Q: The target is Replication factor C C-terminal domain-containing protein: MQHDQFVTLVKSACEANTLPEALDILKNCEHEDVAEAAQSLTGQFKLAEIEGEQRIYHVSMQENDEGLEEEYVEWIMNVGDDVIKFVAWFFFDMFDMKQKDVYQAAGRTYQQPKRQ

The starting antibody Fv, numbered sequentially along each chain, is: VH: QVQLVQSGAEVKKPGASVKVSCKGSGYNFKPSTIHWVRQAPGQRLEWIGEILAFSDETKYNQKFKGRVTLTVDISASTAYMELSSLRSEDTAVYYCARFVIIKGASVFTIWGQGTLVTVSS VL: DVVMTQSPLSLPVTPGEPASISCRSSQSLLDSDGNTQLNWYLQKPGQSPQLLIYGASNRFSGVPDRFSGSGSGTDFTLKISRVEAEDVGVYYCMQSLQYPFTFGQGTKVEIK

Co-folded model of the target and the binder:
Amino acid sequence: MQHDQFVTLVKSACEANTLPEALDILKNCEHEDVAEAAQSLTGQFKLAEIEGEQRIYHVSMQENDEGLEEEYVEWIMNVGDDVIKFVAWFFFDMFDMKQKDVYQAAGRTYQQPKRQ
Amino acid sequence: QVQLVQSGAEVKKPGASVKVSCKGSGYNFKPSTIHWVRQAPGQRLEWIGEILAFSDETKYNQKFKGRVTLTVDISASTAYMELSSLRSEDTAVYYCARFVIIKGASVFTIWGQGTLVTVSS
Amino acid sequence: DVVMTQSPLSLPVTPGEPASISCRSSQSLLDSDGNTQLNWYLQKPGQSPQLLIYGASNRFSGVPDRFSGSGSGTDFTLKISRVEAEDVGVYYCMQSLQYPFTFGQGTKVEIK
């Protein structure tokens, strides 16, 4: 995907008012690899609603000495209805794009995610 | 086998800079959070800061504000710590460590072998 | 910053005897989710630290069952039921409740 096409797509997705709208824009875009990634949403990071708020996190499963799985959570970010945070994570998770570069493409000031 | 392997020992003069590398292997580095901790001779462990590999988000101990820079090269599975304006009290072993949360507890599960930085006039 | 205070700072022990190390924090280490952000590390001679206990009382994978942790709030204890020669080193408590993360002074355990 050429840079100008990327910038146009990011701007379009970030004009959505909600995460579902942004996801629909990505699902229906002309770039098949992006559309497929948006349909599956099977990246390394999980998106889930917890206590009424959308959160993005990474988890891996490790076996302990007793043969039981332990959940290793590396961090959690509260997304809420912040579309640019969601789009930035999508492109990082699926395409290894730095969040700063996605914010720049959207014409937005980079907002560092909070650890919590 | 999960490992963090650090660059070798450094000898520096006051006022110089040092850059220590920390390469991860045996696990997926992309979602990693890498912390840096140092230990001066005979002193306690001291937290320097953290970096999130995928966002370049950093948090620094205020003690090192303006002198420390943490970076990551995901394609090389490597984190870096650069400390500038070195002083003799910066002589220490510098460790990188993998951060995770286990049953709600924030911990360092894997540590690099350490990098001795000696600052002498 | 949260101040972590260990006692004793030096602990000579006879092999096969129990050992107990105290850690106190300047404020409660209980977070808003009910998790205690107190961990114990062992630094053996010439080695990097290794995790022993997390969340005050949970043994990390591969840690022998002679190690146990207890405590809550501001007062914590690490116990070794029967010290072995391989247990020598410096033990550190660490809080991970708030930045900057801080460590105790360390307790040097050695064979007398």

A: All structures and binding changes discussed here are computational predictions, not experimental observations.

Q: The first step is heavy-chain T33W/E57N, in CDR-H1 and CDR-H2. What happens?

A: It is a large predicted loss, so the starting design stays. Heavy-chain T33 grazes target E74, W75 and R115, while heavy-chain E57 rests against target Q112 and P113. The variant cannot be placed reliably. Tryptophan may be too bulky there, but neither edit is isolated.

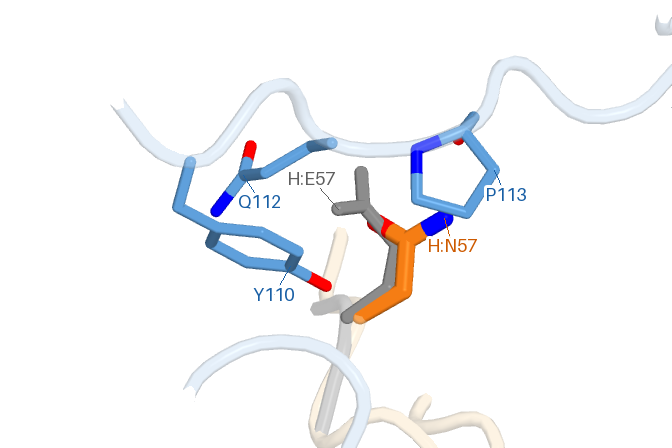
Heavy-chain E57N is overlaid on the earlier pose near target Y110, Q112 and P113, with the old side chain gray, the new orange and the target blue. Each close-up shows one of several predicted models, with close polar atoms joined by dashes; a bond that most other predictions lack is treated as absent in the text.

Q: What about heavy-chain D56K/R98L, in CDR-H2 and CDR-H3?

A: This pair ranks far worse and is dropped. Heavy-chain D56 has no lasting target contact, and heavy-chain R98 brushes target S60 and E74. Removing a positive charge near that glutamate may matter, though the variant's placement is too uncertain to tell.

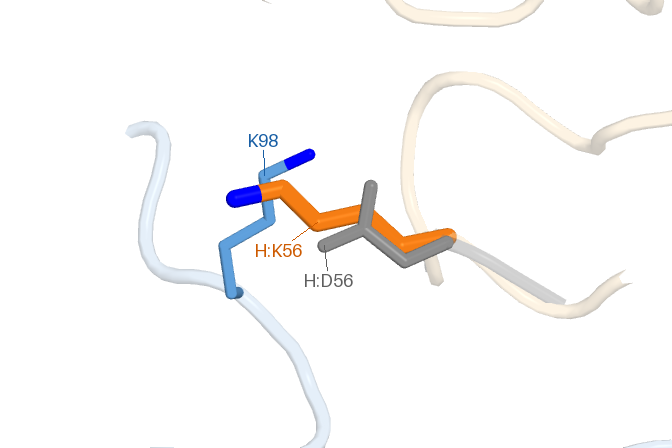
Heavy-chain D56K is overlaid on the earlier pose near target K98.

Q: And heavy-chain P31F, in CDR-H1?

A: It is expected to enhance affinity and becomes the running best. Proline contacts target F45 and H58; phenylalanine also reaches target I76, plausibly filling a hydrophobic patch better. The pose shifts, with heavy-chain T33 and S55 gaining hydrogen bonds to the backbone of target W75 and I76, respectively, while heavy-chain K30 loses its salt bridge to target D96.

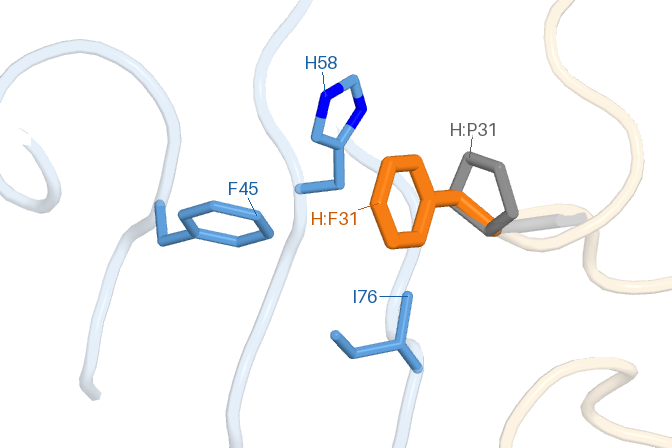
Heavy-chain P31F is shown with target F45, H58 and I76, the old binder overlaid on the new pose.

Q: How does heavy-chain S55L/K103R, in CDR-H2 and CDR-H3, compare?

A: It is a much poorer predicted binder and is set aside. Leucine keeps contact with target M77 and reaches target K85, but lacks serine's hydrogen bond to the target I76 backbone. Arginine preserves lysine's salt bridge to target E70, though not its packing. The missing hydroxyl is a plausible but unproven cause.

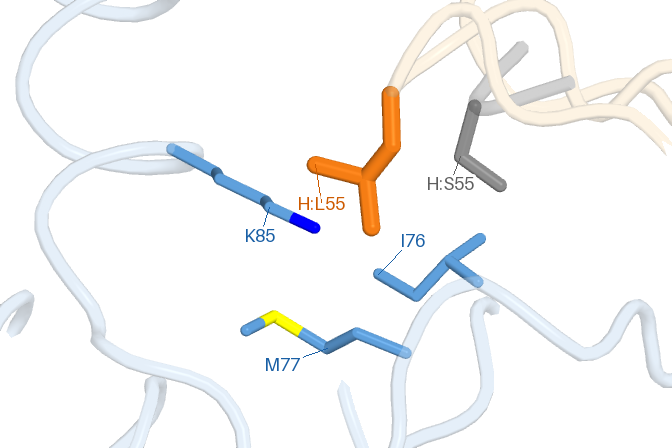
Heavy-chain S55L is shown with target I76, M77 and K85.

Q: What does heavy-chain F31H/F54Y, in CDR-H1 and CDR-H2, do?

A: Predicted affinity is about unchanged, and the running best stands. Histidine retains target H58 and I76 but trades target F45 for a hydrogen bond to target D93. Tyrosine keeps target I76, M77 and W89, adds target F92 and Q99, and hydrogen-bonds to the target W89 backbone. Heavy-chain S55 loses its bond to target I76, so gains and losses may cancel.

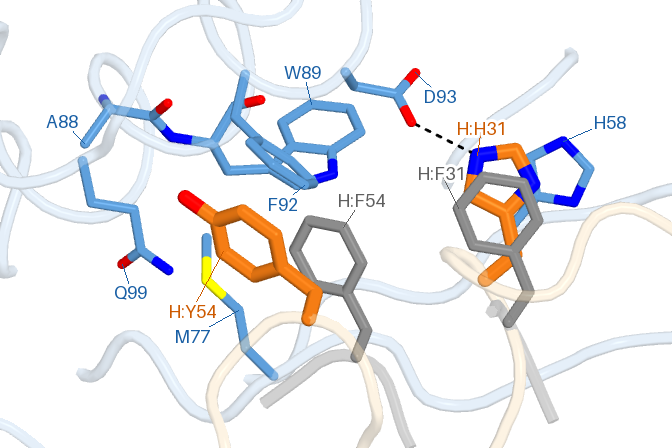
Heavy-chain F31H/F54Y is shown with target H58, M77, W89, F92, D93 and Q99.

Q: And heavy-chain D56P with the light-chain framework edit Y54L?

A: The pair ranks about level and is not kept. Proline stays against target P113 but gives up aspartate's salt bridge to target R115. Leucine loses tyrosine's faint contact with target E70. Neither interaction appears essential.

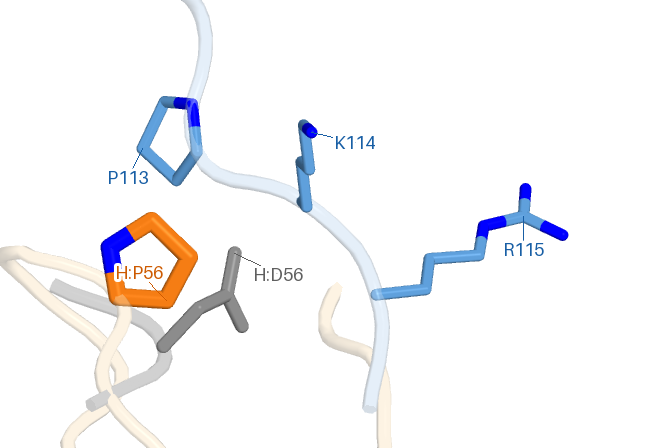
Heavy-chain D56P is shown with target P113, K114 and R115.

Q: What about light-chain F60A, in CDR-L2?

A: It is expected to make little difference, so phenylalanine stays. The ring only skims target Y72 and alanine makes no persistent contact, suggesting that this side chain contributes little directly.

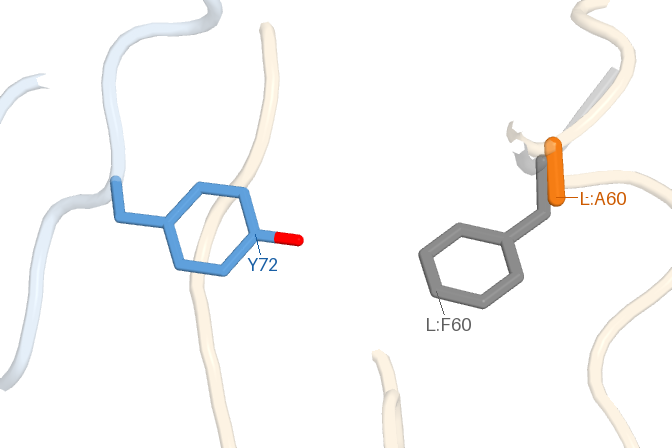
Light-chain F60A is shown with target Y72.

Q: How does heavy-chain D56N fare with light-chain Y99R, in CDR-L3?

A: The prediction is roughly neutral, and neither is carried forward. Asparagine loses aspartate's contacts with target P113 and R115. Arginine meets target W75 more fully than tyrosine does and forms a salt bridge with target E51, but approaches the positive target R55. Attraction and repulsion may offset each other.

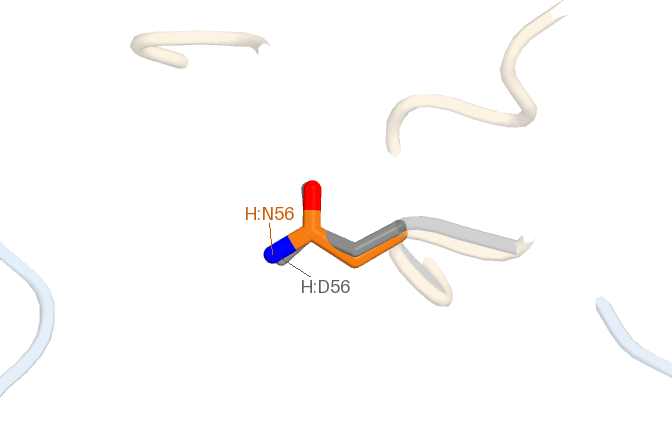
Heavy-chain D56N is shown with the old binder overlaid on the new pose and no target residue near enough to draw.

Q: What comes of heavy-chain T33D/K103L?

A: It is a predicted gain, and both edits join the running best. Threonine's hydrogen bond to the target W75 backbone gives way to one between aspartate's own backbone and target E74. Leucine abandons lysine's salt bridge to target E70 and finds no steady partner. Meanwhile, heavy-chain E50 gains contact with target W75, and heavy-chain F54 with target K85 and F86. That surrounding packing may explain the gain, but neither edit can be credited alone.

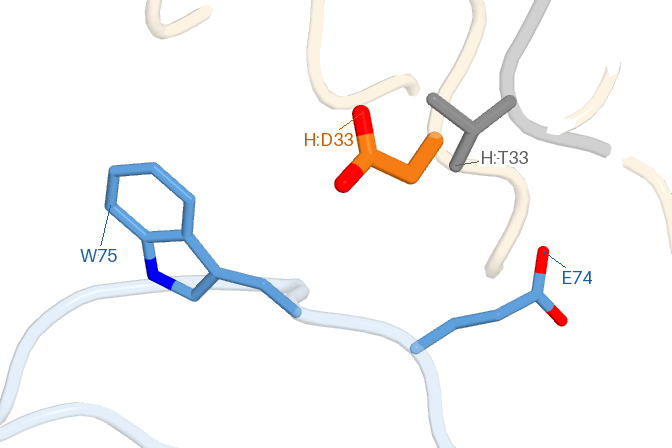
Heavy-chain T33D is shown with target E74 and W75.

Q: And heavy-chain F54W?

A: This is expected to reduce affinity and is dropped. Phenylalanine nestles among target I76, M77, K85, F86 and W89; of these, tryptophan holds only M77 and W89. The backbone hydrogen bond between heavy-chain S55 and target I76 also disappears. The larger ring seems to fit less well.

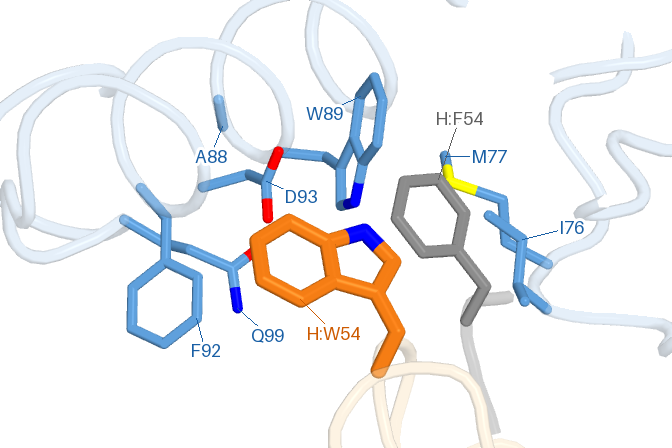
Heavy-chain F54W is shown with target I76, M77, W89 and F92.

Q: What happens with heavy-chain F31G?

A: It ranks far worse, so phenylalanine remains. The ring now lies against target F45, H58, I76 and W89, whereas the glycine variant has no dependable placement. Removing the side chain presumably empties that patch and may loosen the loop.

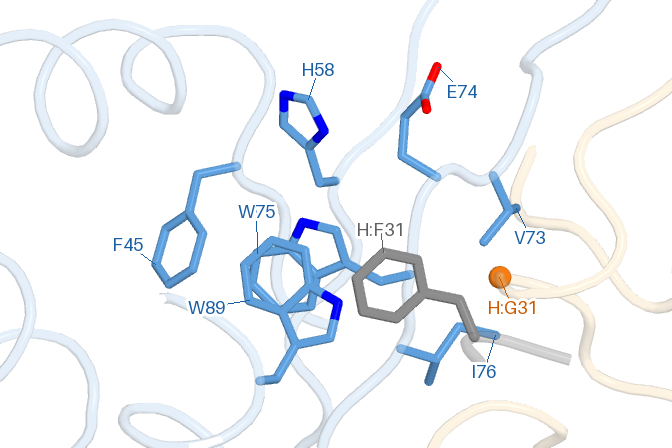
Heavy-chain F31G is shown with target F45, H58, I76 and W89.

Q: And heavy-chain F31T?

A: That is also a large predicted loss and is discarded. Threonine still meets target H58 and I76 but misses target F45 and W89, probably because it is too short to span the patch. Heavy-chain S55 also loses its backbone bond to target I76.

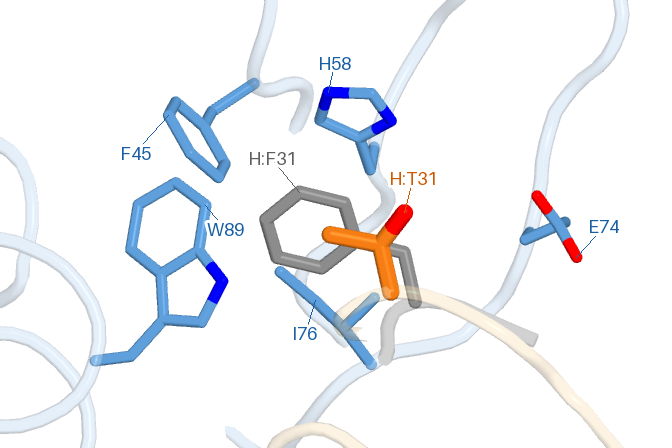
Heavy-chain F31T is shown with target F45, H58, I76 and W89.

Q: How about heavy-chain L52I, in CDR-H2?

A: It is expected to hurt greatly, and leucine stays. Leucine sits against target W75 and I76. Isoleucine is the same size but branches nearer the backbone, which may spoil the fit, although its pose is too uncertain to confirm this.

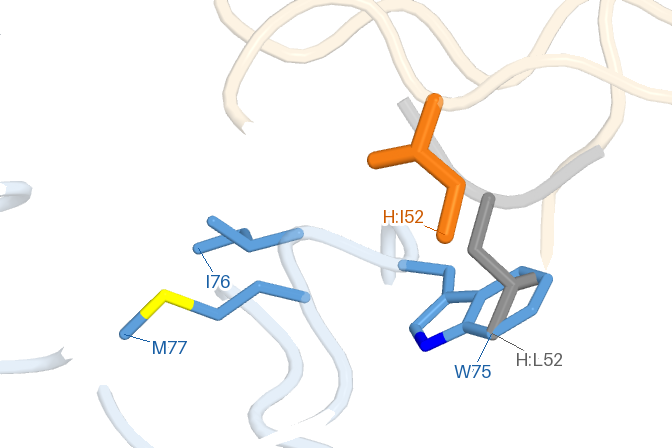
Heavy-chain L52I is shown with target W75, I76 and M77.

Q: What does heavy-chain F31L give?

A: A far poorer predicted binder, which is not kept. No trustworthy arrangement replaces phenylalanine's contacts with target F45, H58, I76 and W89. Hydrophobicity alone seems insufficient. Since histidine is tolerated alongside heavy-chain F54Y, the patch may favor a flat aromatic ring.

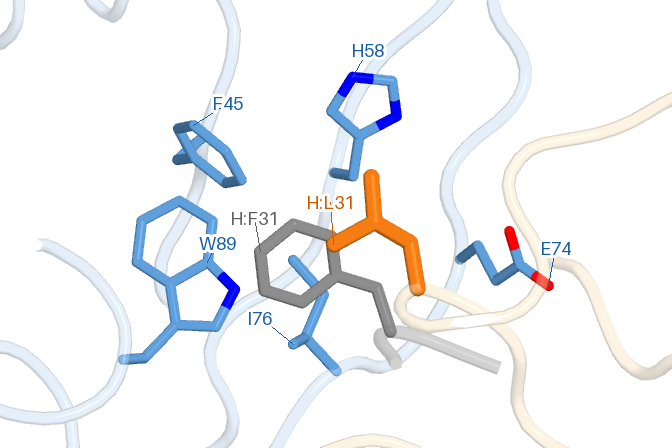
Heavy-chain F31L is shown with target F45, H58, I76 and W89.

Q: And light-chain F60I?

A: It ranks much worse, leaving the running best unchanged. Phenylalanine only grazes target Y72, and the variant has no reliable pose. The contacts do not explain why isoleucine is costly when alanine, in an earlier design, is tolerated.

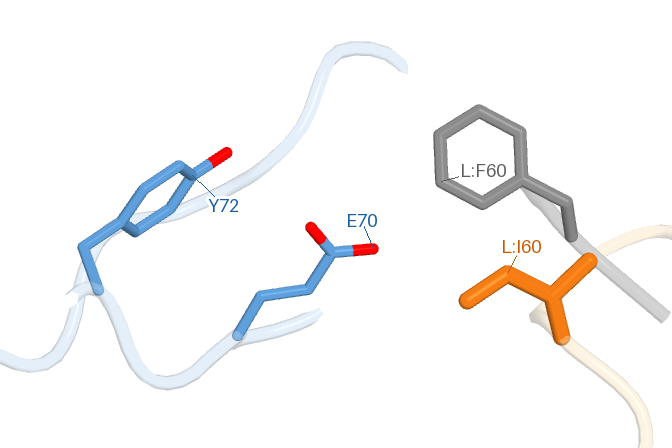
Light-chain F60I is shown with target E70 and Y72.

Q: What about heavy-chain V100W, in CDR-H3?

A: It is expected to reduce affinity sharply, so valine stays. Valine tucks against target Y72 and E74, beside the backbone pairing of heavy-chain I101 with target V73. Tryptophan might crowd that pairing apart, but the variant cannot be positioned with confidence.

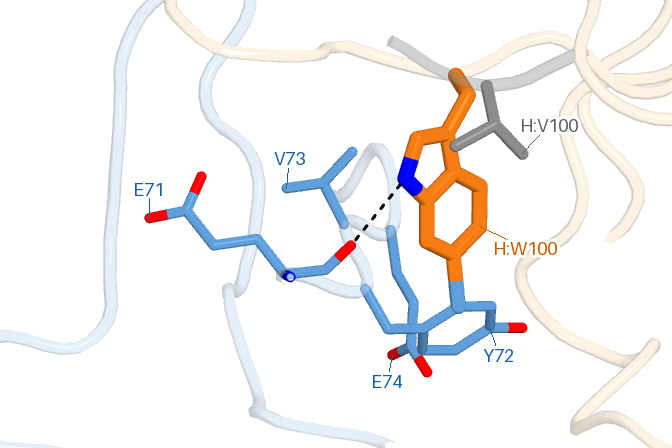
Heavy-chain V100W is shown with target E71, Y72, V73 and E74.

Q: And heavy-chain E57Y?

A: It is expected to help and becomes the running best. Glutamate contacts target W75 and hydrogen-bonds to target N78, but lies near the negative target E53 and D81. Tyrosine keeps the tryptophan contact and hydrogen-bonds to target E53, plausibly replacing repulsion with attraction. Light-chain Y99 gains a hydrogen bond to target R55, while heavy-chain D33 loses its bond to target E74.

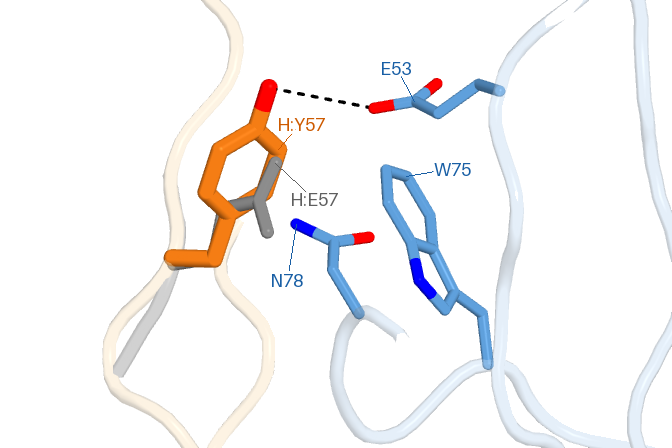
Heavy-chain E57Y is shown with target E53, W75 and N78.

Q: Which design is best overall?

A: The one carrying heavy-chain P31F/T33D/E57Y/K103L is a far better predicted binder than the start, with a confidently modelled interface. Its sequence is: VH: QVQLVQSGAEVKKPGASVKVSCKGSGYNFKFSDIHWVRQAPGQRLEWIGEILAFSDYTKYNQKFKGRVTLTVDISASTAYMELSSLRSEDTAVYYCARFVIILGASVFTIWGQGTLVTVSS VL: DVVMTQSPLSLPVTPGEPASISCRSSQSLLDSDGNTQLNWYLQKPGQSPQLLIYGASNRFSGVPDRFSGSGSGTDFTLKISRVEAEDVGVYYCMQSLQYPFTFGQGTKVEIK

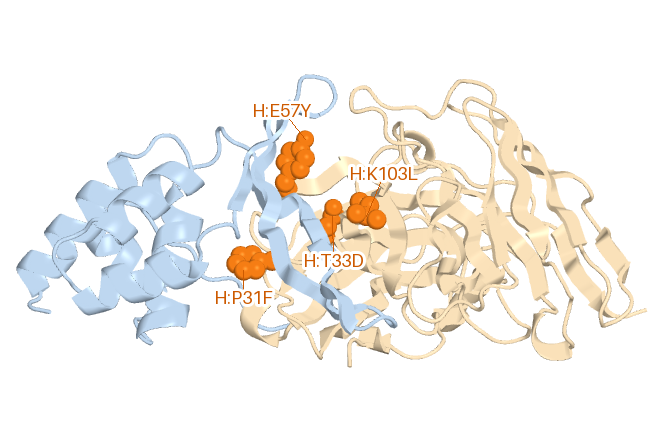
The final complex has the target in pale blue, the binder in pale orange and the changed side chains as orange spheres.

Q: What does this target want from a binder?

A: The predictions favor closely fitted hydrophobic side chains. Heavy-chain F31 spans target F45, H58, I76 and W89, heavy-chain L52 covers target W75 and I76, and heavy-chain F54 bridges that strand and the target helix carrying K85, F86 and W89. In CDR-H3, compact heavy-chain V100 lies against target Y72 and E74, while heavy-chain I101 pairs with the target V73 backbone.

Around this core, they favor a small hydrogen-bonding residue at heavy-chain 55 and tyrosine over glutamate at heavy-chain 57, near target E53. Heavy-chain R98 forms a salt bridge with target E74. The case for heavy-chain S55 and R98 rests on paired edits, and heavy-chain D33 and L103 are supported only together.

The predictions argue against small or aliphatic residues at heavy-chain 31, tryptophan at heavy-chain 54 or 100, and isoleucine at heavy-chain 52 or light-chain 60.